Client: The target is glucosamine 6-phosphate N-acetyltransferase from Strongyloidea: MFNPELLTPEVVGQVQNGFLVRPLKISDYDNGFLDVLAQLTTVGEISREAFEERFRSMSMTRPLAYYVVVVEDLSNGRVVGAATLVIEWKFIHQAGCRGRVEDVVVDKEMRGRKMGALLNRILVALAKQILRS

The starting minibinder is: LSSDRFDELLEALQDYAQRNNLRATLYFWLNPDDDDDDDDDVKEYVFVFSRNDGDDDDDDDDRRLERPRFNADDEDAIKDIIDRFRQ

In silico complex, binder last:
């Protein structure tokens, strides 16, 4: 969805072995992203075409406003966590922004591992990295 | 404040949202910073809970959901929020 180089080691910090924090990929339609997101709230039936259209629409904002991040379980390639950072570009705050971290969800089998807090912290750090660049 | 306390706060708030079937949004403000990075750019946070779509017809309809607001530097406020939301 966005340049993965923005997720520097400083931004990501320590992640439990066997897990990877990365941008959402269009192929994550097939890797359980919507299944994990459905544990948060209503998702409904989304066709591949509708998912891909929304993915492209988010990734084509200028300046880029949508940063969807996932946690991948490297043992099986499945998405086990997700969160969205939205950057609201402003004139106030010296042409700064307001960050929103939302749609934070962790697969029920992964709960108790502090992944929700991890995702919030990473996305705050990502917002700082975006504004620096 | 140390990153450990901030992480503890985020954990408490996210766990609270999960236990109560709530969605959660963390808001914060950034200014462009042309200085070095020895200070934290983000000072103020607001954590907002929202009911899931299936809960919108709750009989109370009033705004009982808290919106904890804290500065990264305010250790006492952060501790009070953690204590309040762990239960």
């Amino acid at each position: 969805m966005f340049n993965p180089e923005l997720l520097t080691p400083e931004v990501v910090g320590q992640v439990q072995n066997g897990f990877l924090v990365r941008p959402l990929k269009i192929s994550d339609y097939d890797n359980g992203f919507l299944d994990v997101l459905a544990q948060l709230t209503t998702v409904g039936e989304i066709s591949r075409e509708a998912f891909e259209e929304r993915f492209r629409s988010m990734s084509m904002t200028r300046p880029l406003a949508y940063y969807v991040v996932v946690v991948e379980d490297l043992s099986n390639g499945r998405v086990v966590g997700a969160a969205t950072l939205v950057i609201e570009w402003k004139f106030i705050h010296q042409a700064g922004c307001r960050g929103r971290v939302e749609d934070v969800v962790v697969d029920k089998e992964m709960r108790g591992r502090k992944m929700g807090a991890l995702l919030n912290r990473i996305l705050v750090a990502l917002a700082k990295q975006i504004l620096r660049s | 404040l140390s990153s450990d306390r901030f992480d503890e706060l985020l954990e408490a708030l996210q766990d609270y949202a999960q236990r109560n079937n709530l969605r959660a949004t963390l808001y914060f403000w950034l200014n462009p910073d042309d200085d070095d990075d020895d200070d934290d750019d983000v000072k103020e946070y607001v954590f907002v809970f929202s009911r899931n779509d299936g809960d919108d017809d709750d009989d109370d309809d009033d705004r009982r959901l808290e919106r904890p607001r804290f500065n990264a530097d305010d250790e006492d406020a952060i501790k009070d929020i953690i204590d309040r939301f762990r239960q």

Consultant: Every structure and binding effect discussed here is inferred by computation, not measured.

Client: Does L26A+Y27V+N31D+Y45L compromise binding relative to the starting sequence?

Consultant: Yes, severely, the predictions say. Binder positions 26, 27 and 31 keep their partners, but Leu45 loses the tyrosine's contact with target Val124. Smaller side chains may fill the interface less well.

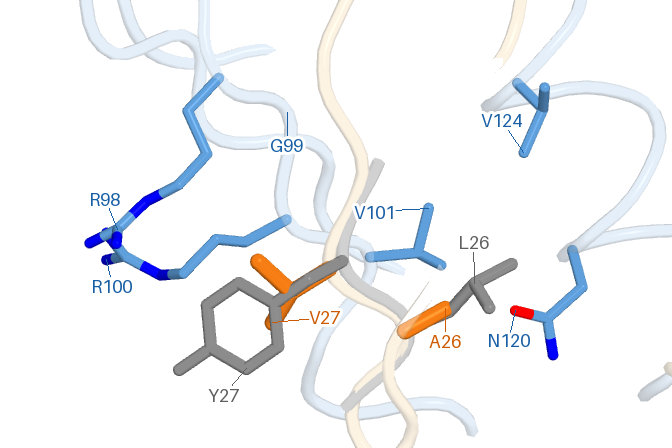
L26A+Y27V near target Arg98, Arg100 and Val101, with old side chains gray, new ones orange and target residues blue. Each close-up shows one of several predicted models, with close polar atoms joined by dashes; the text follows the consensus of the predictions, so the two can differ.

Client: Verdict on D7I+D58P?

Consultant: Predicted beneficial, so this becomes the parent sequence. In the binder's first helix, position 7 trades a salt bridge with target Arg121 for packing against Ala117 and Arg121. Isoleucine probably suits alanine's methyl group and arginine's hydrocarbon stem. Binder loop residue Pro58 makes no lasting contact, but could contribute indirectly.

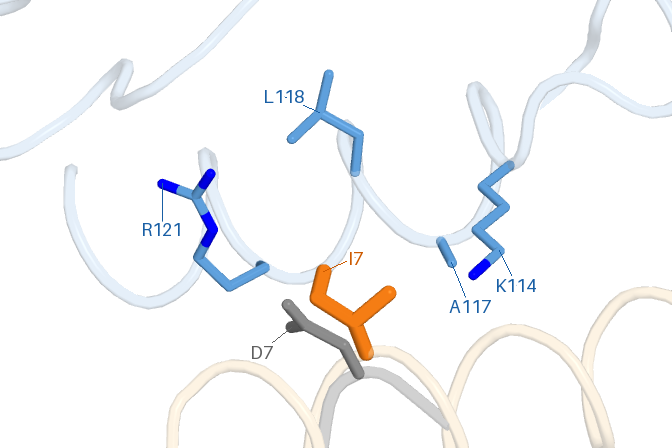
D7I beside target Ala117 and Arg121.

Client: Would R23Q+V42Y tighten or loosen the grip on the target?

Consultant: Loosen it, as modelled. On the binder's first strand, Gln23 keeps target Leu40 but loses Thr41 and the salt bridge to Asp103. Binder loop position 42 moves from target Lys128 to His93.

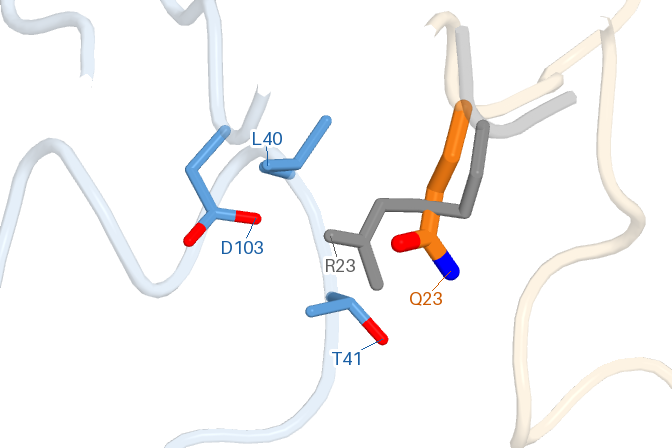
R23Q with target Leu40, Thr41 and Asp103.

Client: Does R23K+W29R+L30K+P32R weaken or strengthen the association?

Consultant: It is predicted to weaken it greatly. Binder Trp29 lies against target Lys90, Ile92, His93, Cys97 and Arg98, whereas arginine retains only His93. Binder positions 23, 30 and 32 also shed contacts. Flexible, charged side chains seem poor substitutes for nonpolar packing.

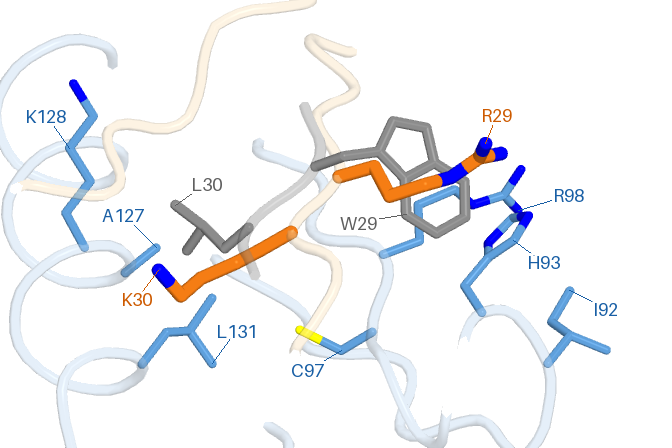
W29R+L30K near target Ile92, His93, Cys97 and Leu131.

Client: We are deciding what to keep, so should L30V+P32I bind worse than the parent sequence?

Consultant: No, expect about the same, so the parent stays. Binder Val30 loses target Ala127 but keeps Lys128, Leu131 and the backbone hydrogen bond to Cys97. Binder loop position 32 leaves target Gln94, Ala95 and Gly96 for Leu131, perhaps an even trade.

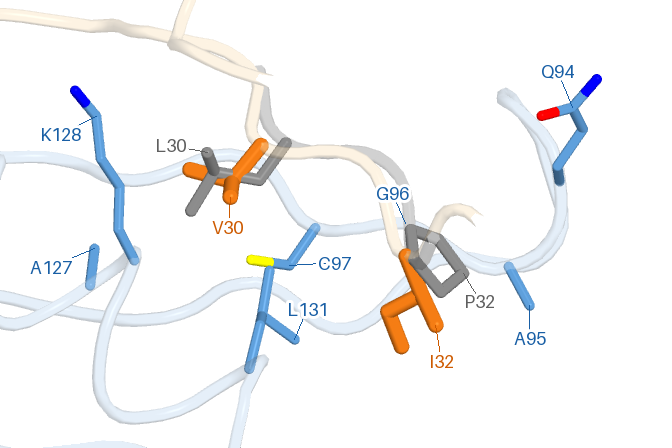
L30V+P32I near target Ala95, Cys97 and Leu131.

Client: Does E11Y+A24Y+F28H+Y45V leave binding unchanged?

Consultant: No, predicted binding drops sharply. No reliable bound arrangement emerges, so the new contacts are unknown. In the parent sequence, binder Phe28 and Tyr45 both cover target Val124; smaller or more polar replacements may undermine that packing.

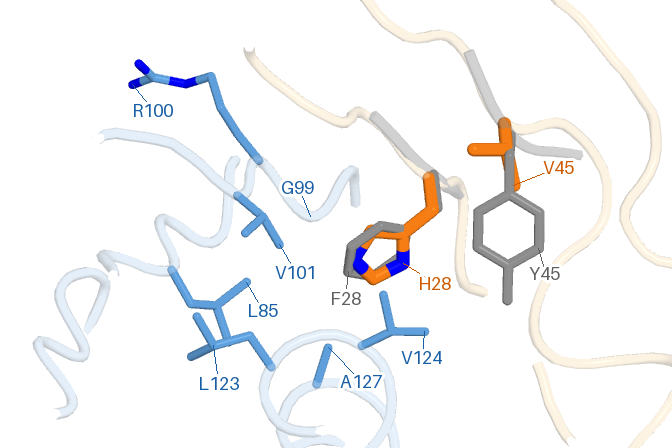
F28H+Y45V with target Gly99, Val124 and Ala127.

Client: Does I7V+Q14L+Q18R+D83R compromise binding?

Consultant: No, it is predicted to match the parent sequence. Binder Val7 packs against target Lys114, Leu118 and Arg121, while binder position 14 exchanges target Val104 for Gly116 and Ala117. Binder Arg18 puts a like charge near target Arg111, and binder Arg83 has no stable partner on the target.

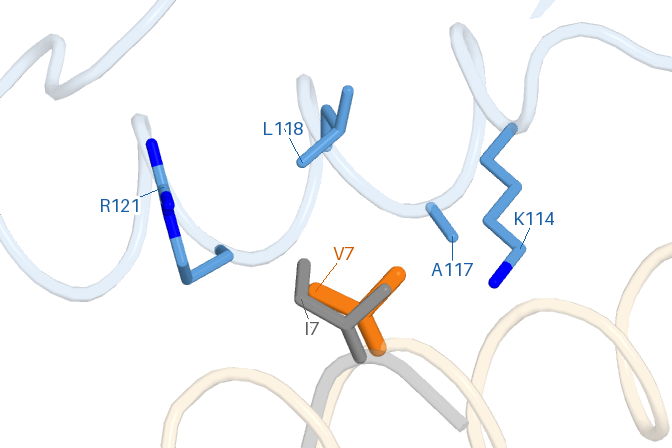
I7V among target Lys114, Leu118 and Arg121.

Client: Verdict on I7W+W29Y?

Consultant: Detrimental, by prediction. Binder Trp7 loses target Ala117, and binder Tyr29 loses target Lys90 and Cys97. The first may be too bulky and the second too small, but this round cannot separate them.

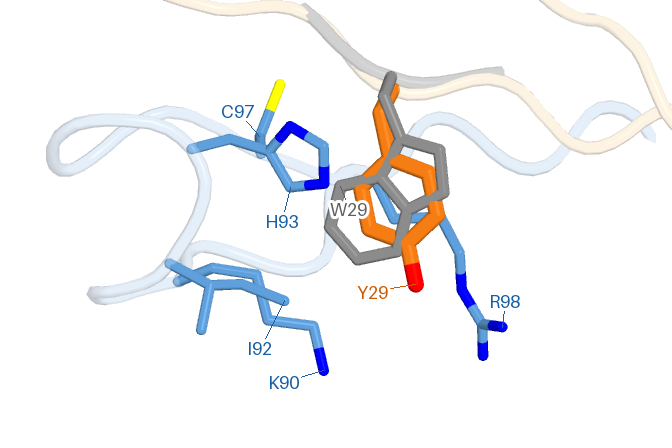
W29Y beside target Lys90, Ile92 and Cys97.

Client: Would L10Y+R23Q tighten or loosen the grip?

Consultant: Loosen it considerably, as modelled. Binder helix position 10 gains a hydrogen bond to target Asn120 but loses Arg121, and its neighbours lose contacts too, suggesting that tyrosine displaces the helix. Binder Gln23 disengages from the target.

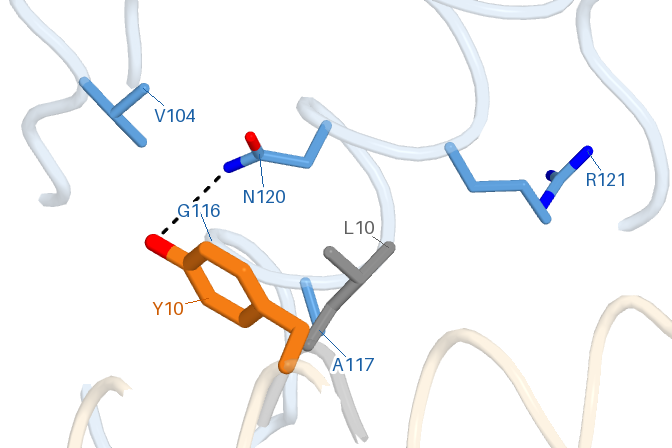
L10Y near target Ala117, Asn120 and Arg121.

Client: Does L10F+L26E weaken or strengthen the association?

Consultant: Weakens it, the predictions say. Binder Phe10 keeps leucine's partners. Binder Glu26 retains the backbone bond to target Val101 and adds a hydrogen bond to Asn120. Those contacts don't explain the decline, though partly burying a charge might.

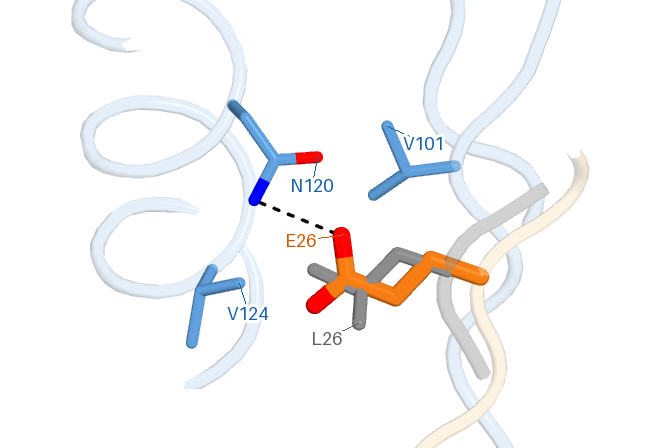
L26E with target Val101, Asn120 and Val124.

Client: Should I7L+R23M+Y27W+D53E bind worse than the parent sequence?

Consultant: No, expect about the same. Binder Leu7 keeps target Ala117, binder Trp27 keeps target Arg98 and Arg100, and binder Glu53 only grazes target Thr41 and Thr42. Binder Met23 holds target Leu40 and Thr41 without the salt bridge, suggesting that packing matters more than charge there.

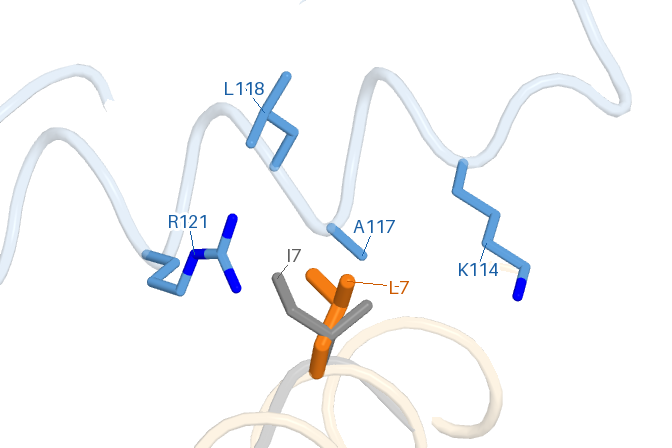
I7L beside target Ala117 and Arg121.

Client: Does S3D+E11D+D33N+K43S leave binding unchanged?

Consultant: No, predicted binding goes up, making this the new parent sequence. Binder helix residue Asp3 forms a salt bridge with target Arg121, which serine did not engage. Binder Asp11 stays against target Lys114, while binder Asn33 and Ser43 make no lasting contact. The bridge is a plausible cause, though not isolated.

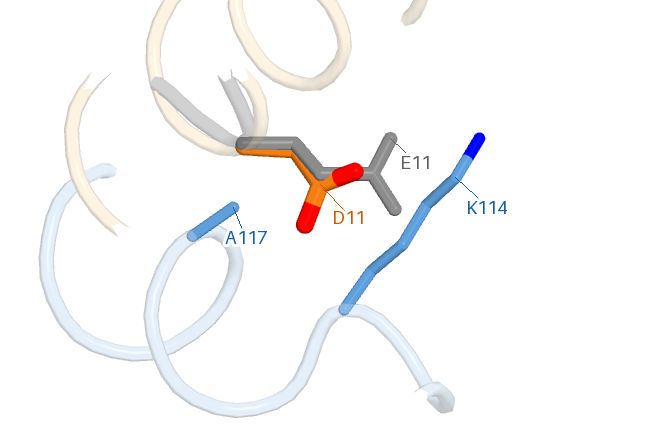
E11D near target Lys114 and Ala117.

Client: Does F6L+R23K+W29Y+D53S compromise binding relative to that parent?

Consultant: Yes, heavily, as modelled. Binder Leu6 still meets target Arg121, but binder Lys23 only brushes target Leu40. Binder Tyr29 loses target Lys90, Ile92 and Cys97, and binder Ser53 drops the hydrogen bonds to target Thr41 and Thr42. These losses probably add up.

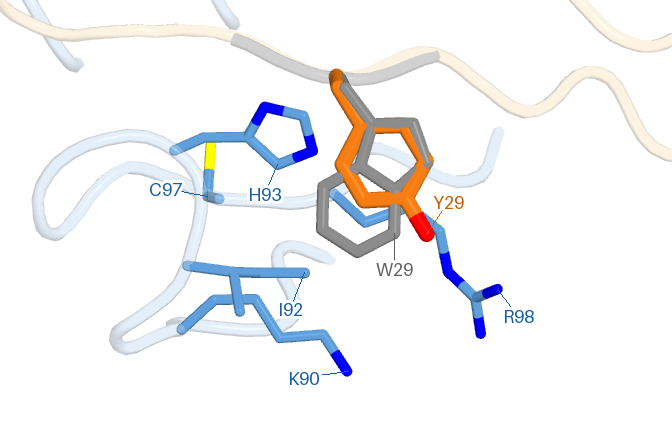
W29Y with target Ile92, His93 and Arg98.

Client: Verdict on Q18R+D56A?

Consultant: Predicted neutral. Binder Arg18 rests against target Arg111 as glutamine did, apparently tolerating the like charge. Binder loop position 56 has no persistent target contact either way.

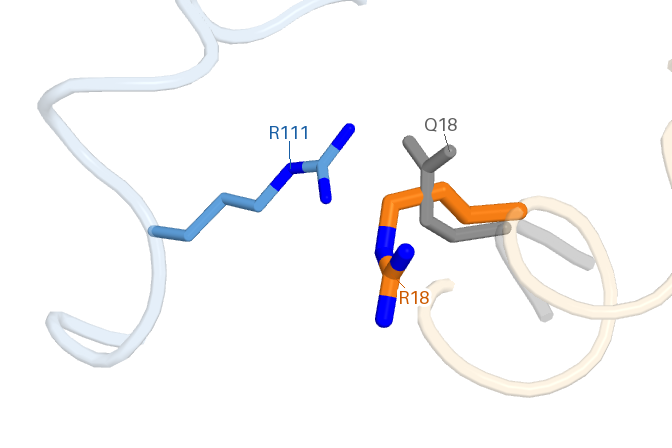
Q18R beside target Arg111.

Client: Would D11L+Y45T tighten or loosen the grip?

Consultant: Loosen it greatly, by prediction. Binder Leu11 adds contact with target Ala117, but Thr45, on the binder's second strand, loses target Val124, probably for lack of reach. The salt bridge from binder Asp3 also disappears.

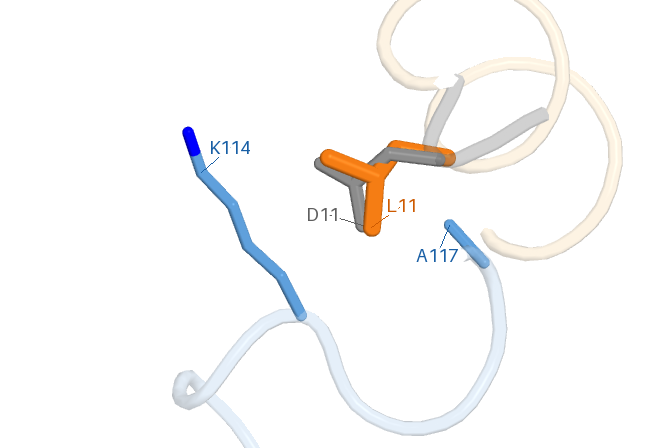
D11L with target Lys114 and Ala117.

Client: Does D40E+D41L weaken or strengthen the association?

Consultant: Neither, as computed. These binder loop positions give up salt bridges to target Lys128 and Arg132. Binder Leu41 now lies against target Lys128 and binder Asp38 pairs with target Arg132, which may compensate.

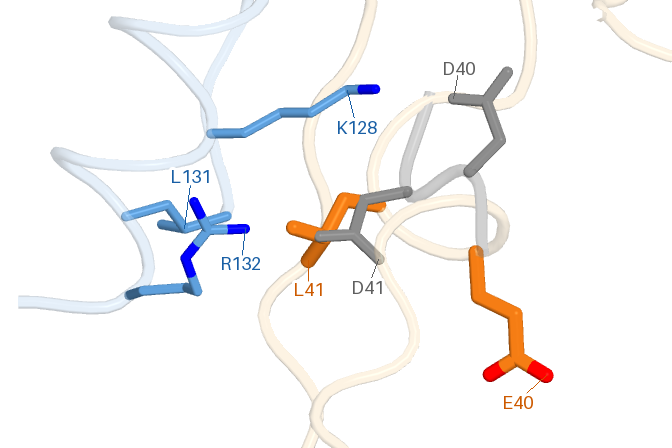
D40E+D41L near target Lys128, Leu131 and Arg132.

Client: Which design comes out best?

Consultant: The one carrying D7I+D58P and S3D+E11D+D33N+K43S, predicted to bind far better than the start: LSDDRFIELLDALQDYAQRNNLRATLYFWLNPNDDDDDDDDVSEYVFVFSRNDGDDDPDDDDRRLERPRFNADDEDAIKDIIDRFRQ

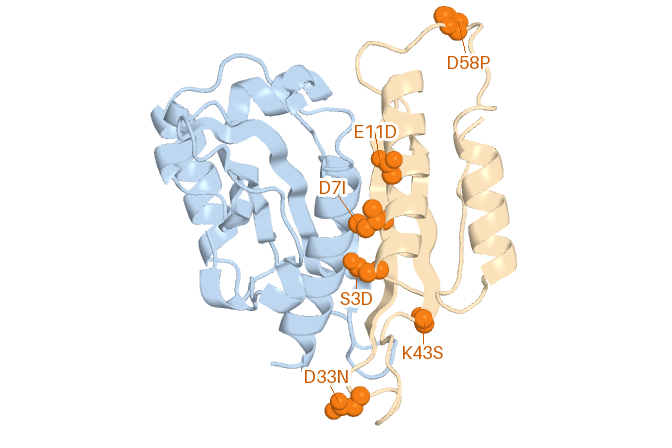
The final complex, with the target pale blue, the binder pale orange and side chains that differ from the start as orange spheres.

Client: What does this target want from a binder?

Consultant: The predictions favor a binder strand whose residues 26, 28 and 30 pair through the backbone with target Val101, Gly99 and Cys97. Along it they favor leucine at 26, aromatics at 27 and 28, tryptophan at 29, and leucine or valine at 30. Binder position 23 does best with arginine or methionine spanning target Leu40 and Thr41, and binder position 45 with tyrosine reaching target Val124. On the binder helix, they favor a branched aliphatic residue at 7, leucine at 10, and aspartate at 3 facing target Arg121.

They disfavor replacing binder Trp29 or Tyr45, aromatics at 10, charges at 26 or 30, and glutamine or lysine at 23. Because these mutations all come in combinations, each individual preference remains an inference.